A leucine in a loop between two strands is the landmark of this site on Protein yippee-like, from Bilateria. An 86-residue minibinder surrounds it with side chains from an extended loop and a helix. All structures here are computed, so every effect on binding is a prediction, not a measurement.

Target sequence: GAAILTFFMVFQALGSLCSPWSPPRVGPLPPAPTMVRISKPKTFQAYLDDCHRRYSCAHCRAHLANHDDLISKSFQGSQGRAYLFNSVVNVGCGPAEERVLLTGLHAVADIHCESCKTTLGWKYEQAFESSQKYKEGKYIIELNHMIKDNGWD

Starting binder: GPPYYAGIEIEIVFPNKEDALKVKNIVREILDKIEDDEIREELVNLVTRLMKERKSFRETLINLASFVVSRVKSEELVIKIIELLQ

The two are predicted to dock like this:
């Protein structure tokens, strides 16, 4: 997975004139000066600032997922309720392993917050029962590892 | 509709993967016989605890049989569990 240092997160509007990996000040650039006006150094690689309902890591506040990528709230793991997402950010994967789940044999990889390394849940790499194939490539994050921190009613 | 366990991602872990598959199958059969959501939740919690405590295959089946006797009362399921204990 990407190390924090390798989230030379930057961007992006600034092209090669910006140092995407450098903090502000200079931050040249742009019509919608969102990136120019970043007043703090980046602490994780991807930001979901334009997302209207965001999930973030409960431990370090790194952005994890857009609510628009939520597939299902009806999952439950051994540590409580979990949400299935089509896509997540700032997440690293461990090795895929075959596990016998109550829903059948799956190849899954544990996932962790790339910023603080807290375990978050898992990614389905392969589902061996045909009824479960819709989960392949998707991510589970357990609710106790998330907070809702932008755009929520 | 989807079976009750469709989103329940408890990992069944024993040294022998075949034993894990047997327990997975019997737990799903027990869940299919239960209509009361509270009793379903009790079974899910039991299995979760047994896996967390790393109970053996035999201990797990004994606990499942006890659960079936007390909460499900299905002779068919008890017999199936006893056959797995052989």
């Amino acid at each position: 997975g990407a190390a924090i240092l390798t989230f030379f997160m930057v961007f992006q509007a600034l092209g090669s004139l910006c140092s995407p990996w450098s903090p502000p000040r200079v931050g040249p650039l742009p019509p919608a000066p969102t990136m120019v006006r970043i007043s703090k150094p980046k602490t994780f690689q991807a930001y979901l600032d334009d997302c209207h309902r965001r999930y973030s890591c409960a431990h370090c506040r790194a952005h994890l997922a857009n609510h628009d990528d939520l597939i299902s709230k009806s999952f439950q793991g051994s540590q409580g309720r979990a949400y299935l997402f089509n896509s997540v950010v700032n997440v690293g994967c461990g090795p895929a392993e075959e596990r016998v789940l109550l829903t059948g044999l799956h190849a899954v990889a544990d996932i962790h917050c790339e910023s603080c390394k807290t375990t978050l849940g898992w990614k389905y790499e392969q589902a061996f029962e045909s009824s479960q194939k819709y989960k392949e490539g998707k991510y589970i994050i357990e609710l106790n590892h998330m907070i809702k921190d932008n755009g929520w009613d | 509709g989807p079976p009750y366990y469709a989103g329940i991602e408890i990992e069944i872990v024993f040294p022998n993967k075949e034993d894990a598959l047997k327990v997975k199958n019997i737990v799903r059969e027990i869940l299919d016989k239960i209509e009361d959501d509270e009793i379903r939740e009790e079974l899910v919690n039991l299995v979760t605890r047994l896996m967390k405590e790393r109970k053996s295959f035999r201990e797990t089946l004994i606990n499942l049989a006890s659960f079936v006797v007390s909460r499900v009362k299905s002779e068919e399921l008890v017999i199936k569990i006893i056959e797995l204990l052989q």

The landmark, target Leu102, meets binder Tyr5, Ile8, Lys24, Val27 and Arg28, while target Val100 lies against Ala20, Leu21 and Lys24 of the binder's first helix. The binder's loop, from Gly7 to Ile12, makes backbone hydrogen bonds with target Gln76, Val100 and Leu102. Each step mutates the working design, the best binder so far.

## Step 1: I8V, E11D and L21F

The mutations are I8V, E11D and L21F, and the predicted hold on the target is neither tighter nor looser. In the binder's loop, Val8 still meets target Leu102, while the shorter Asp11 keeps target Leu101 but loses Arg99. On the helix, Phe21 adds target Leu105 and Arg28 gains a hydrogen bond to Leu102's backbone. Gains and losses may cancel; the working design stays.

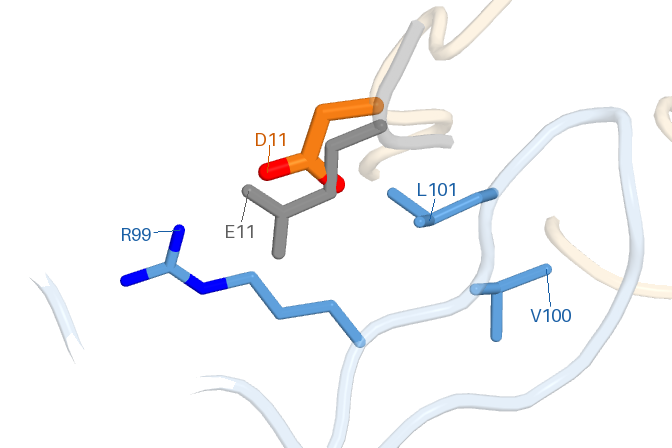
E11D beside target Arg99, Val100 and Leu101, with the old side chain gray, the new one orange and target residues blue. Dashes in these pictures mark polar contacts in a single prediction; the description keeps to bonds found in a majority of the models.

## Step 2: E9K, I12V and K17I

Incorporating E9K, I12V and K17I is predicted to reduce affinity sharply. Binder Glu9 and Lys17 ordinarily form salt bridges with target Lys135 and Glu98, respectively. Removing both charge pairings could explain the loss, but the variant cannot be placed reliably, and no mutation can be singled out.

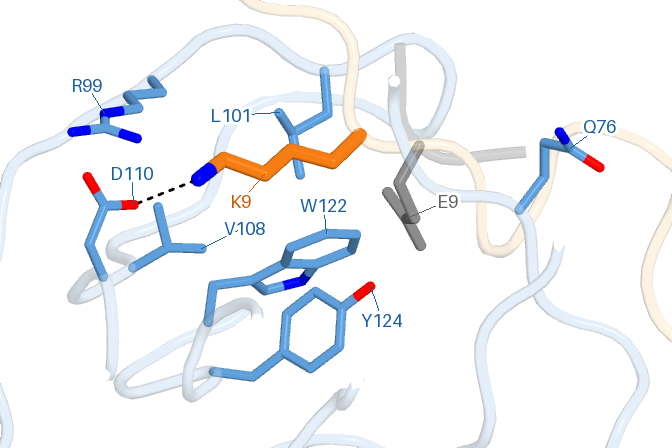
E9K with target residues including Gln76, Leu101, Trp122 and Tyr124.

## Step 3: L31P

The L31P variant's engagement with the target is expected to fade severely. Binder Leu31 only grazes target Leu102, yet its replacement leaves no trustworthy bound arrangement. Proline lacks the amide hydrogen that helices rely on, so it probably distorts the first helix.

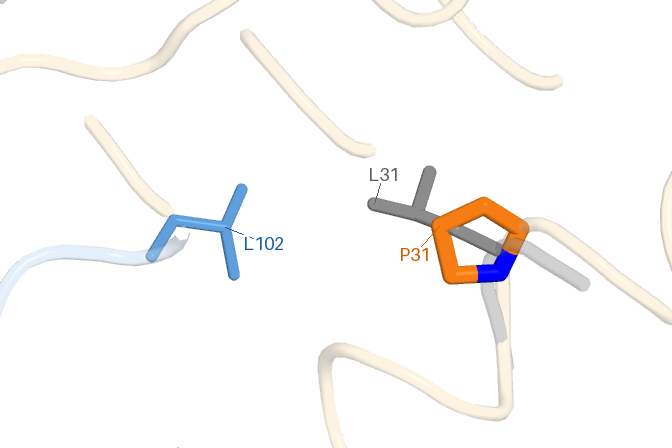
L31P near target Leu102, overlaid on the working design's pose.

## Step 4: Y5W and E35K

Relative to the working design, Y5W with E35K makes the predicted interaction stronger. In the binder's loop, Trp5 covers target Thr103 as well as Leu102, which tyrosine already reaches. The binder shifts, and its Arg28 gains hydrogen bonds to both residues' backbones. Position 35 has no lasting contact either way, so the larger ring is the likelier contributor, though it is not tested alone. Both mutations carry forward.

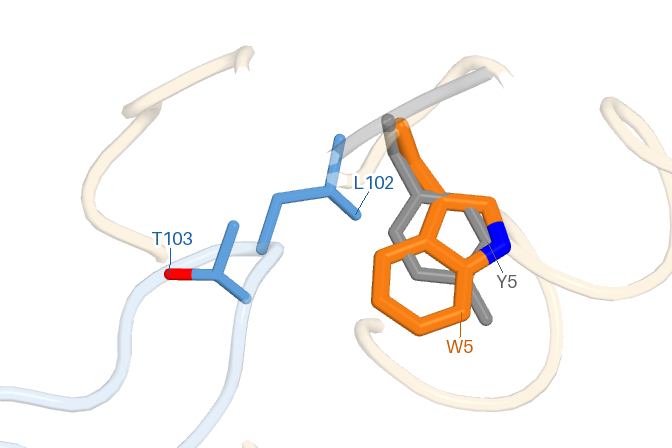
Y5W beside target Leu102 and Thr103.

## Step 5: A6L and I12M

Once A6L and I12M are introduced, the design is predicted to become a much weaker binder, with no dependable placement. Beforehand, binder Ala6 brushes target Thr103 and Gln132, while Ile12 pairs with the backbone of target Val100 and rests on Leu102. Added bulk at 6 or lost branching at 12 might unsettle the loop.

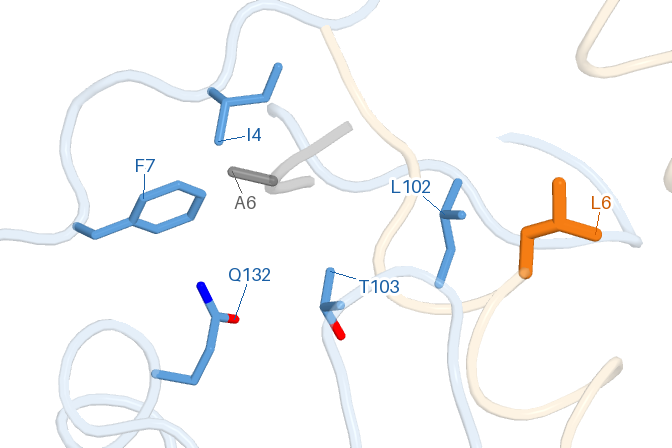
A6L overlaid on the working design's pose, with target residues including Leu102, Thr103 and Gln132.

## Step 6: I12R and D37E

The mutations are I12R and D37E, and the computed hold is far looser, leaving the bound geometry uncertain. Binder Asp37, on the second helix, has no regular target partner. Suspicion therefore falls on position 12, where a long, charged side chain replaces a compact hydrocarbon against target Leu102, although the effects are not separated.

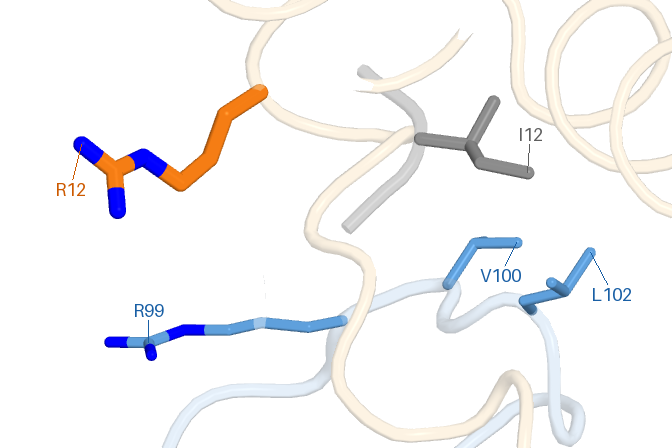
I12R overlaid on the working design's pose, beside target Arg99, Val100 and Leu102.

## Step 7: E9Q and A20M

Incorporating E9Q and A20M is expected to reduce affinity greatly, and no convincing complex emerges. Binder Glu9 lies against target Phe75 and Trp122, hydrogen bonds with Thr103 and Tyr124, and pairs with Lys135. Glutamine keeps the shape but removes the charge, which may matter here. Methionine could also crowd target Val100, where binder Ala20 fits.

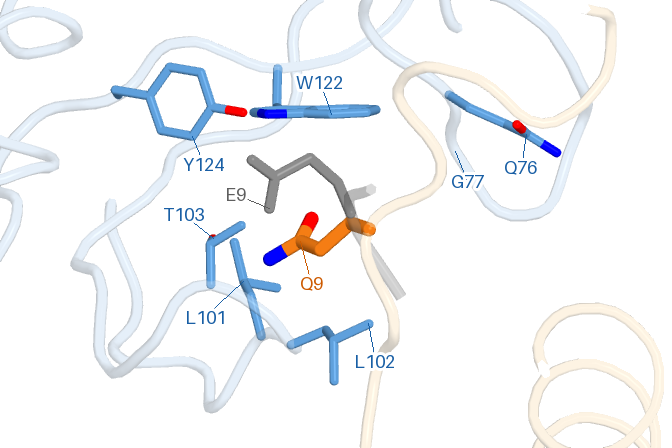
E9Q overlaid on the working design's pose, with target residues including Thr103, Trp122 and Tyr124.

## Step 8: E9K

The E9K variant's predicted engagement fades drastically. This mutation alone is enough to leave the binder without a reliable placement. Lysine cannot accept hydrogen bonds as glutamate does and would face a like charge in target Lys135, suggesting that this pocket favors an acid.

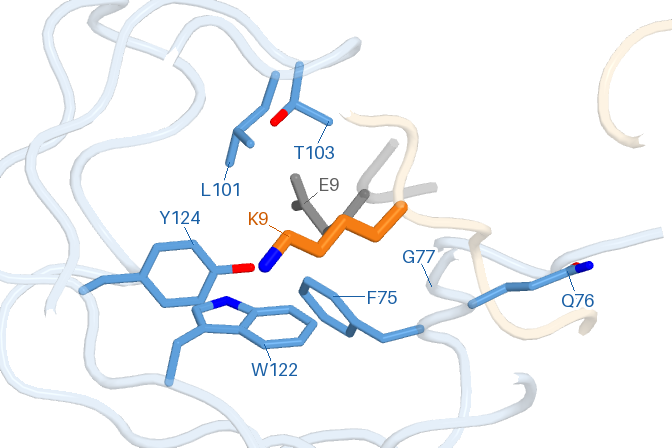
E9K overlaid on the working design's pose, with target residues including Phe75, Thr103, Trp122 and Tyr124.

## Step 9: D37Y

Relative to the working design, D37Y makes the modelled interaction stronger. Neither aspartate nor tyrosine at this second-helix position touches the target consistently. The binder shifts, but the contacts do not explain the gain. Tyr37 joins the working design.

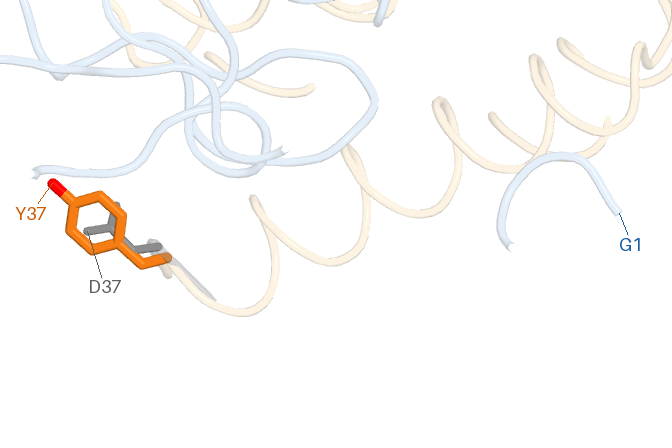
D37Y with target Gly1.

## Step 10: W5I, K17N and T48N

Once W5I, K17N and T48N are introduced, the design becomes a far weaker binder in the prediction. Binder Ile5 loses the ring's contacts with target Leu102 and Thr103, and Asn17 gives up the salt bridge to target Glu98 and only skims Val100. Binder Arg28 stops packing against Thr103, while position 48 stays marginal beside target Ser78. Lost packing and lost charge may both contribute.

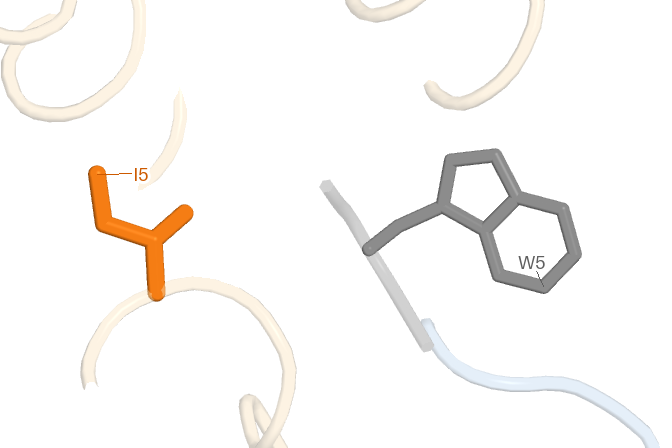
W5I with the old binder overlaid on the new pose and no target residue near enough to draw.

## Step 11: E9Y and L21I

The mutations are E9Y and L21I, and the predicted hold is much looser, with no well-defined complex. A bulky, neutral tyrosine cannot reproduce binder Glu9's salt bridge to target Lys135, consistent with a preference for an acid. Reshaping binder Leu21, which rests on target Val100, may add to the cost.

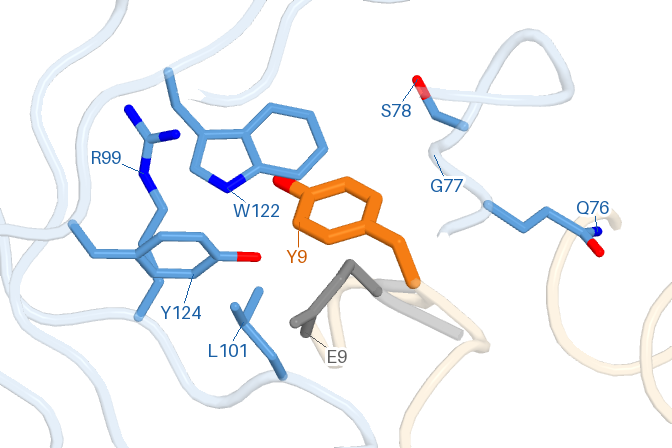
E9Y overlaid on the working design's pose, with target residues including Gln76, Trp122 and Tyr124.

## Step 12: S66R

Incorporating S66R is predicted to reduce affinity steeply. This position on the binder's third helix makes no persistent target contact as serine or arginine, so the contacts leave the loss unexplained.

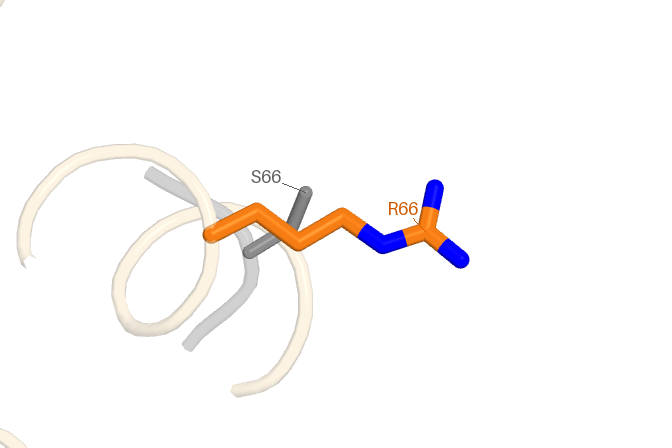
S66R, with no target residue close enough to draw.

## Step 13: A6K, K24A and T48K

With A6K, K24A and T48K, engagement with the target is expected to intensify. Two marginal binder positions find partners: Lys6 lies against target Tyr134, and Lys48, on the second helix, hydrogen bonds with target Gln76. Binder Ala24 keeps target Leu102 but surrenders Val100 and a salt bridge to Glu129.

Elsewhere, binder Glu9 adds target Leu101, and Lys17 gains packing and a hydrogen bond to the backbone at target Glu98. Binder Trp5 leaves Leu102, and Arg28 leaves Thr103. The reach of the new lysines plausibly outweighs the losses, though no mutation is isolated. All three carry forward.

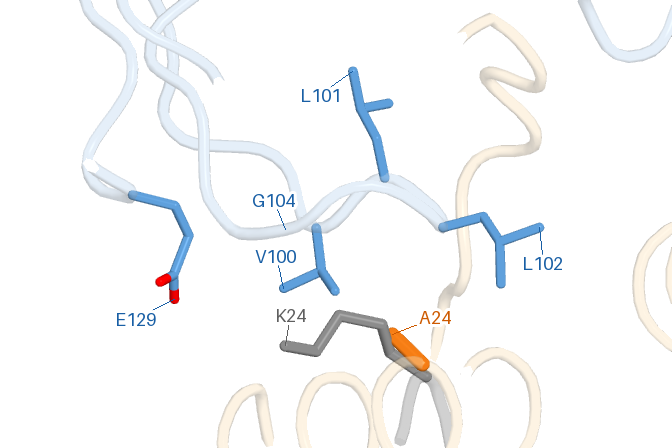
K24A with target Val100, Leu101, Leu102, Gly104 and Glu129.

## Step 14: G7H, K17R and S66K

Relative to the working design, G7H, K17R and S66K make the computed interaction neither stronger nor weaker, and none is kept. Binder His7 retains the backbone bond to target Gln76, adds hydrogen bonds to Ser74 and Tyr134, and meets Phe75. Binder Arg17 forms a salt bridge with target Glu98 in place of the bond to its backbone, and touches Val100. Binder Lys66 stays off the interface; given S66R, it might offset gains elsewhere.

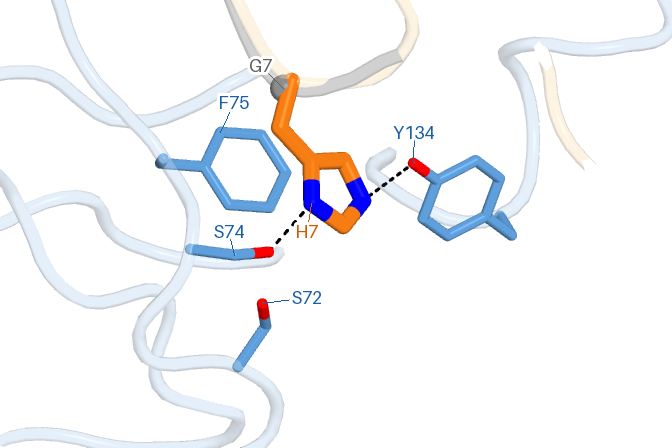
G7H beside target Ser72, Ser74, Phe75 and Tyr134.

## Step 15: E9A

Once E9A is introduced, the design is predicted to bind far more weakly. Binder Ala9 keeps the backbone bond to target Gln76 and contact with Trp122, but loses the other packing, the hydrogen bonds to Thr103 and Tyr124, and the Lys135 salt bridge. Backbone pairing apparently cannot make up for the missing side chain.

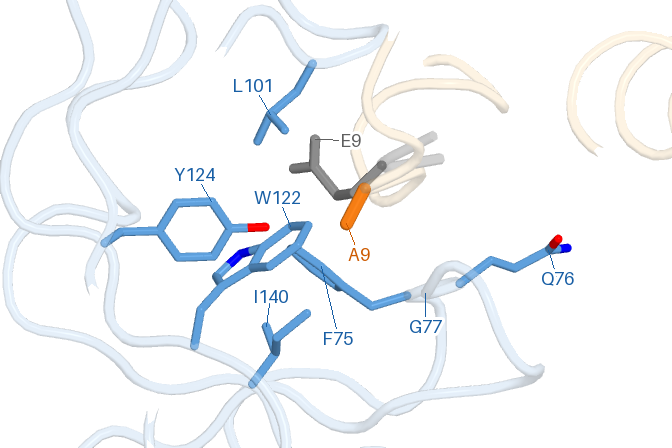
E9A with target residues including Phe75, Gln76, Trp122 and Tyr124.

## Step 16: V44I

The mutation is V44I, and the modelled hold is neither tighter nor looser. On the binder's second helix, valine grazes target Gln76, and isoleucine also brushes Leu102. These contacts seem too light for one more carbon to matter, and the working design stays.

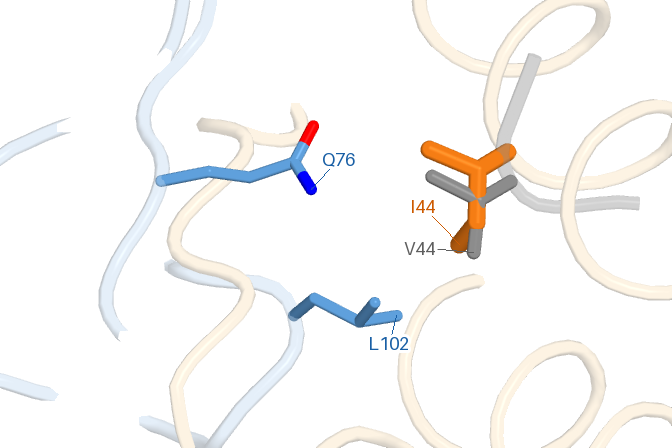
V44I near target Gln76 and Leu102.

## Step 17: I12W

Incorporating I12W is expected to reduce affinity severely. Binder Trp12 keeps the backbone bond to target Val100, spreads over Val100, Leu101 and Leu102, and hydrogen bonds with Leu101's backbone. Other gains include a salt bridge from binder Glu11 to target Arg99, while binder Lys17 loses its bond to target Glu98's backbone. The contacts do not explain so large a loss; the bulky ring may strain the loop.

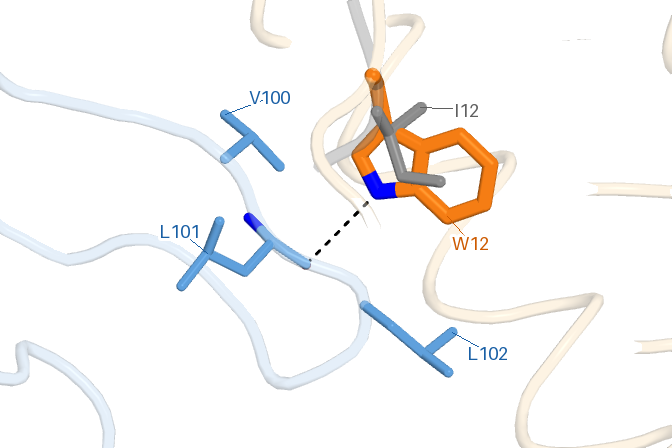
I12W beside target Val100, Leu101 and Leu102.

## The resulting design and the site's preferences

The best design is that of step 13, carrying Y5W, A6K, K24A, E35K, D37Y and T48K. It is predicted to bind far better than the start, through a confidently modelled interface.

Final binder: GPPYWKGIEIEIVFPNKEDALKVANIVREILDKIKDYEIREELVNLVKRLMKERKSFRETLINLASFVVSRVKSEELVIKIIELLQ

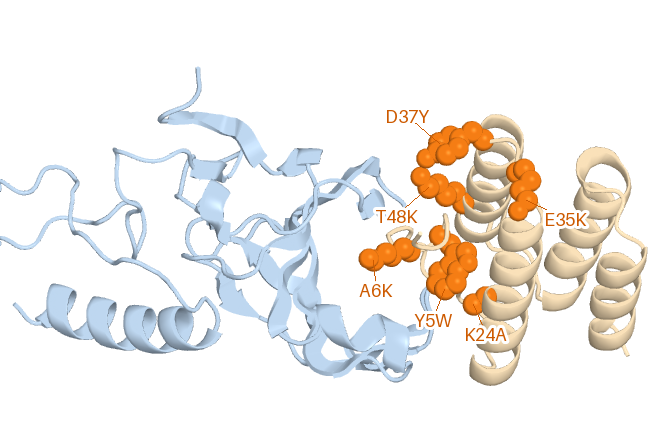
The whole final complex, with the target pale blue, the binder pale orange and side chains that differ from the start as orange spheres.

The predictions favor an extended binder loop that pairs with the backbone of target Gln76, Val100 and Leu102 and presents glutamate at position 9 to target Thr103, Tyr124 and Lys135. Around target Val100 and Leu102, they favor hydrocarbon from binder Ile8, Ala20, Leu21, Ala24 and Val27, with Arg28 bonding to Leu102's backbone and a long basic side chain at 17 beside target Glu98. Binder Trp5, Lys6 and Lys48 are favored as parts of combinations, and Tyr37 alone, without a clear contact.

The predictions disfavor replacing binder Glu9, proline in the first helix and arginine at 66. Every variant replacing Ile12 also fares badly, although only tryptophan is tested alone. Its extra contacts bring weaker predicted binding, so compact isoleucine remains the favored side chain there.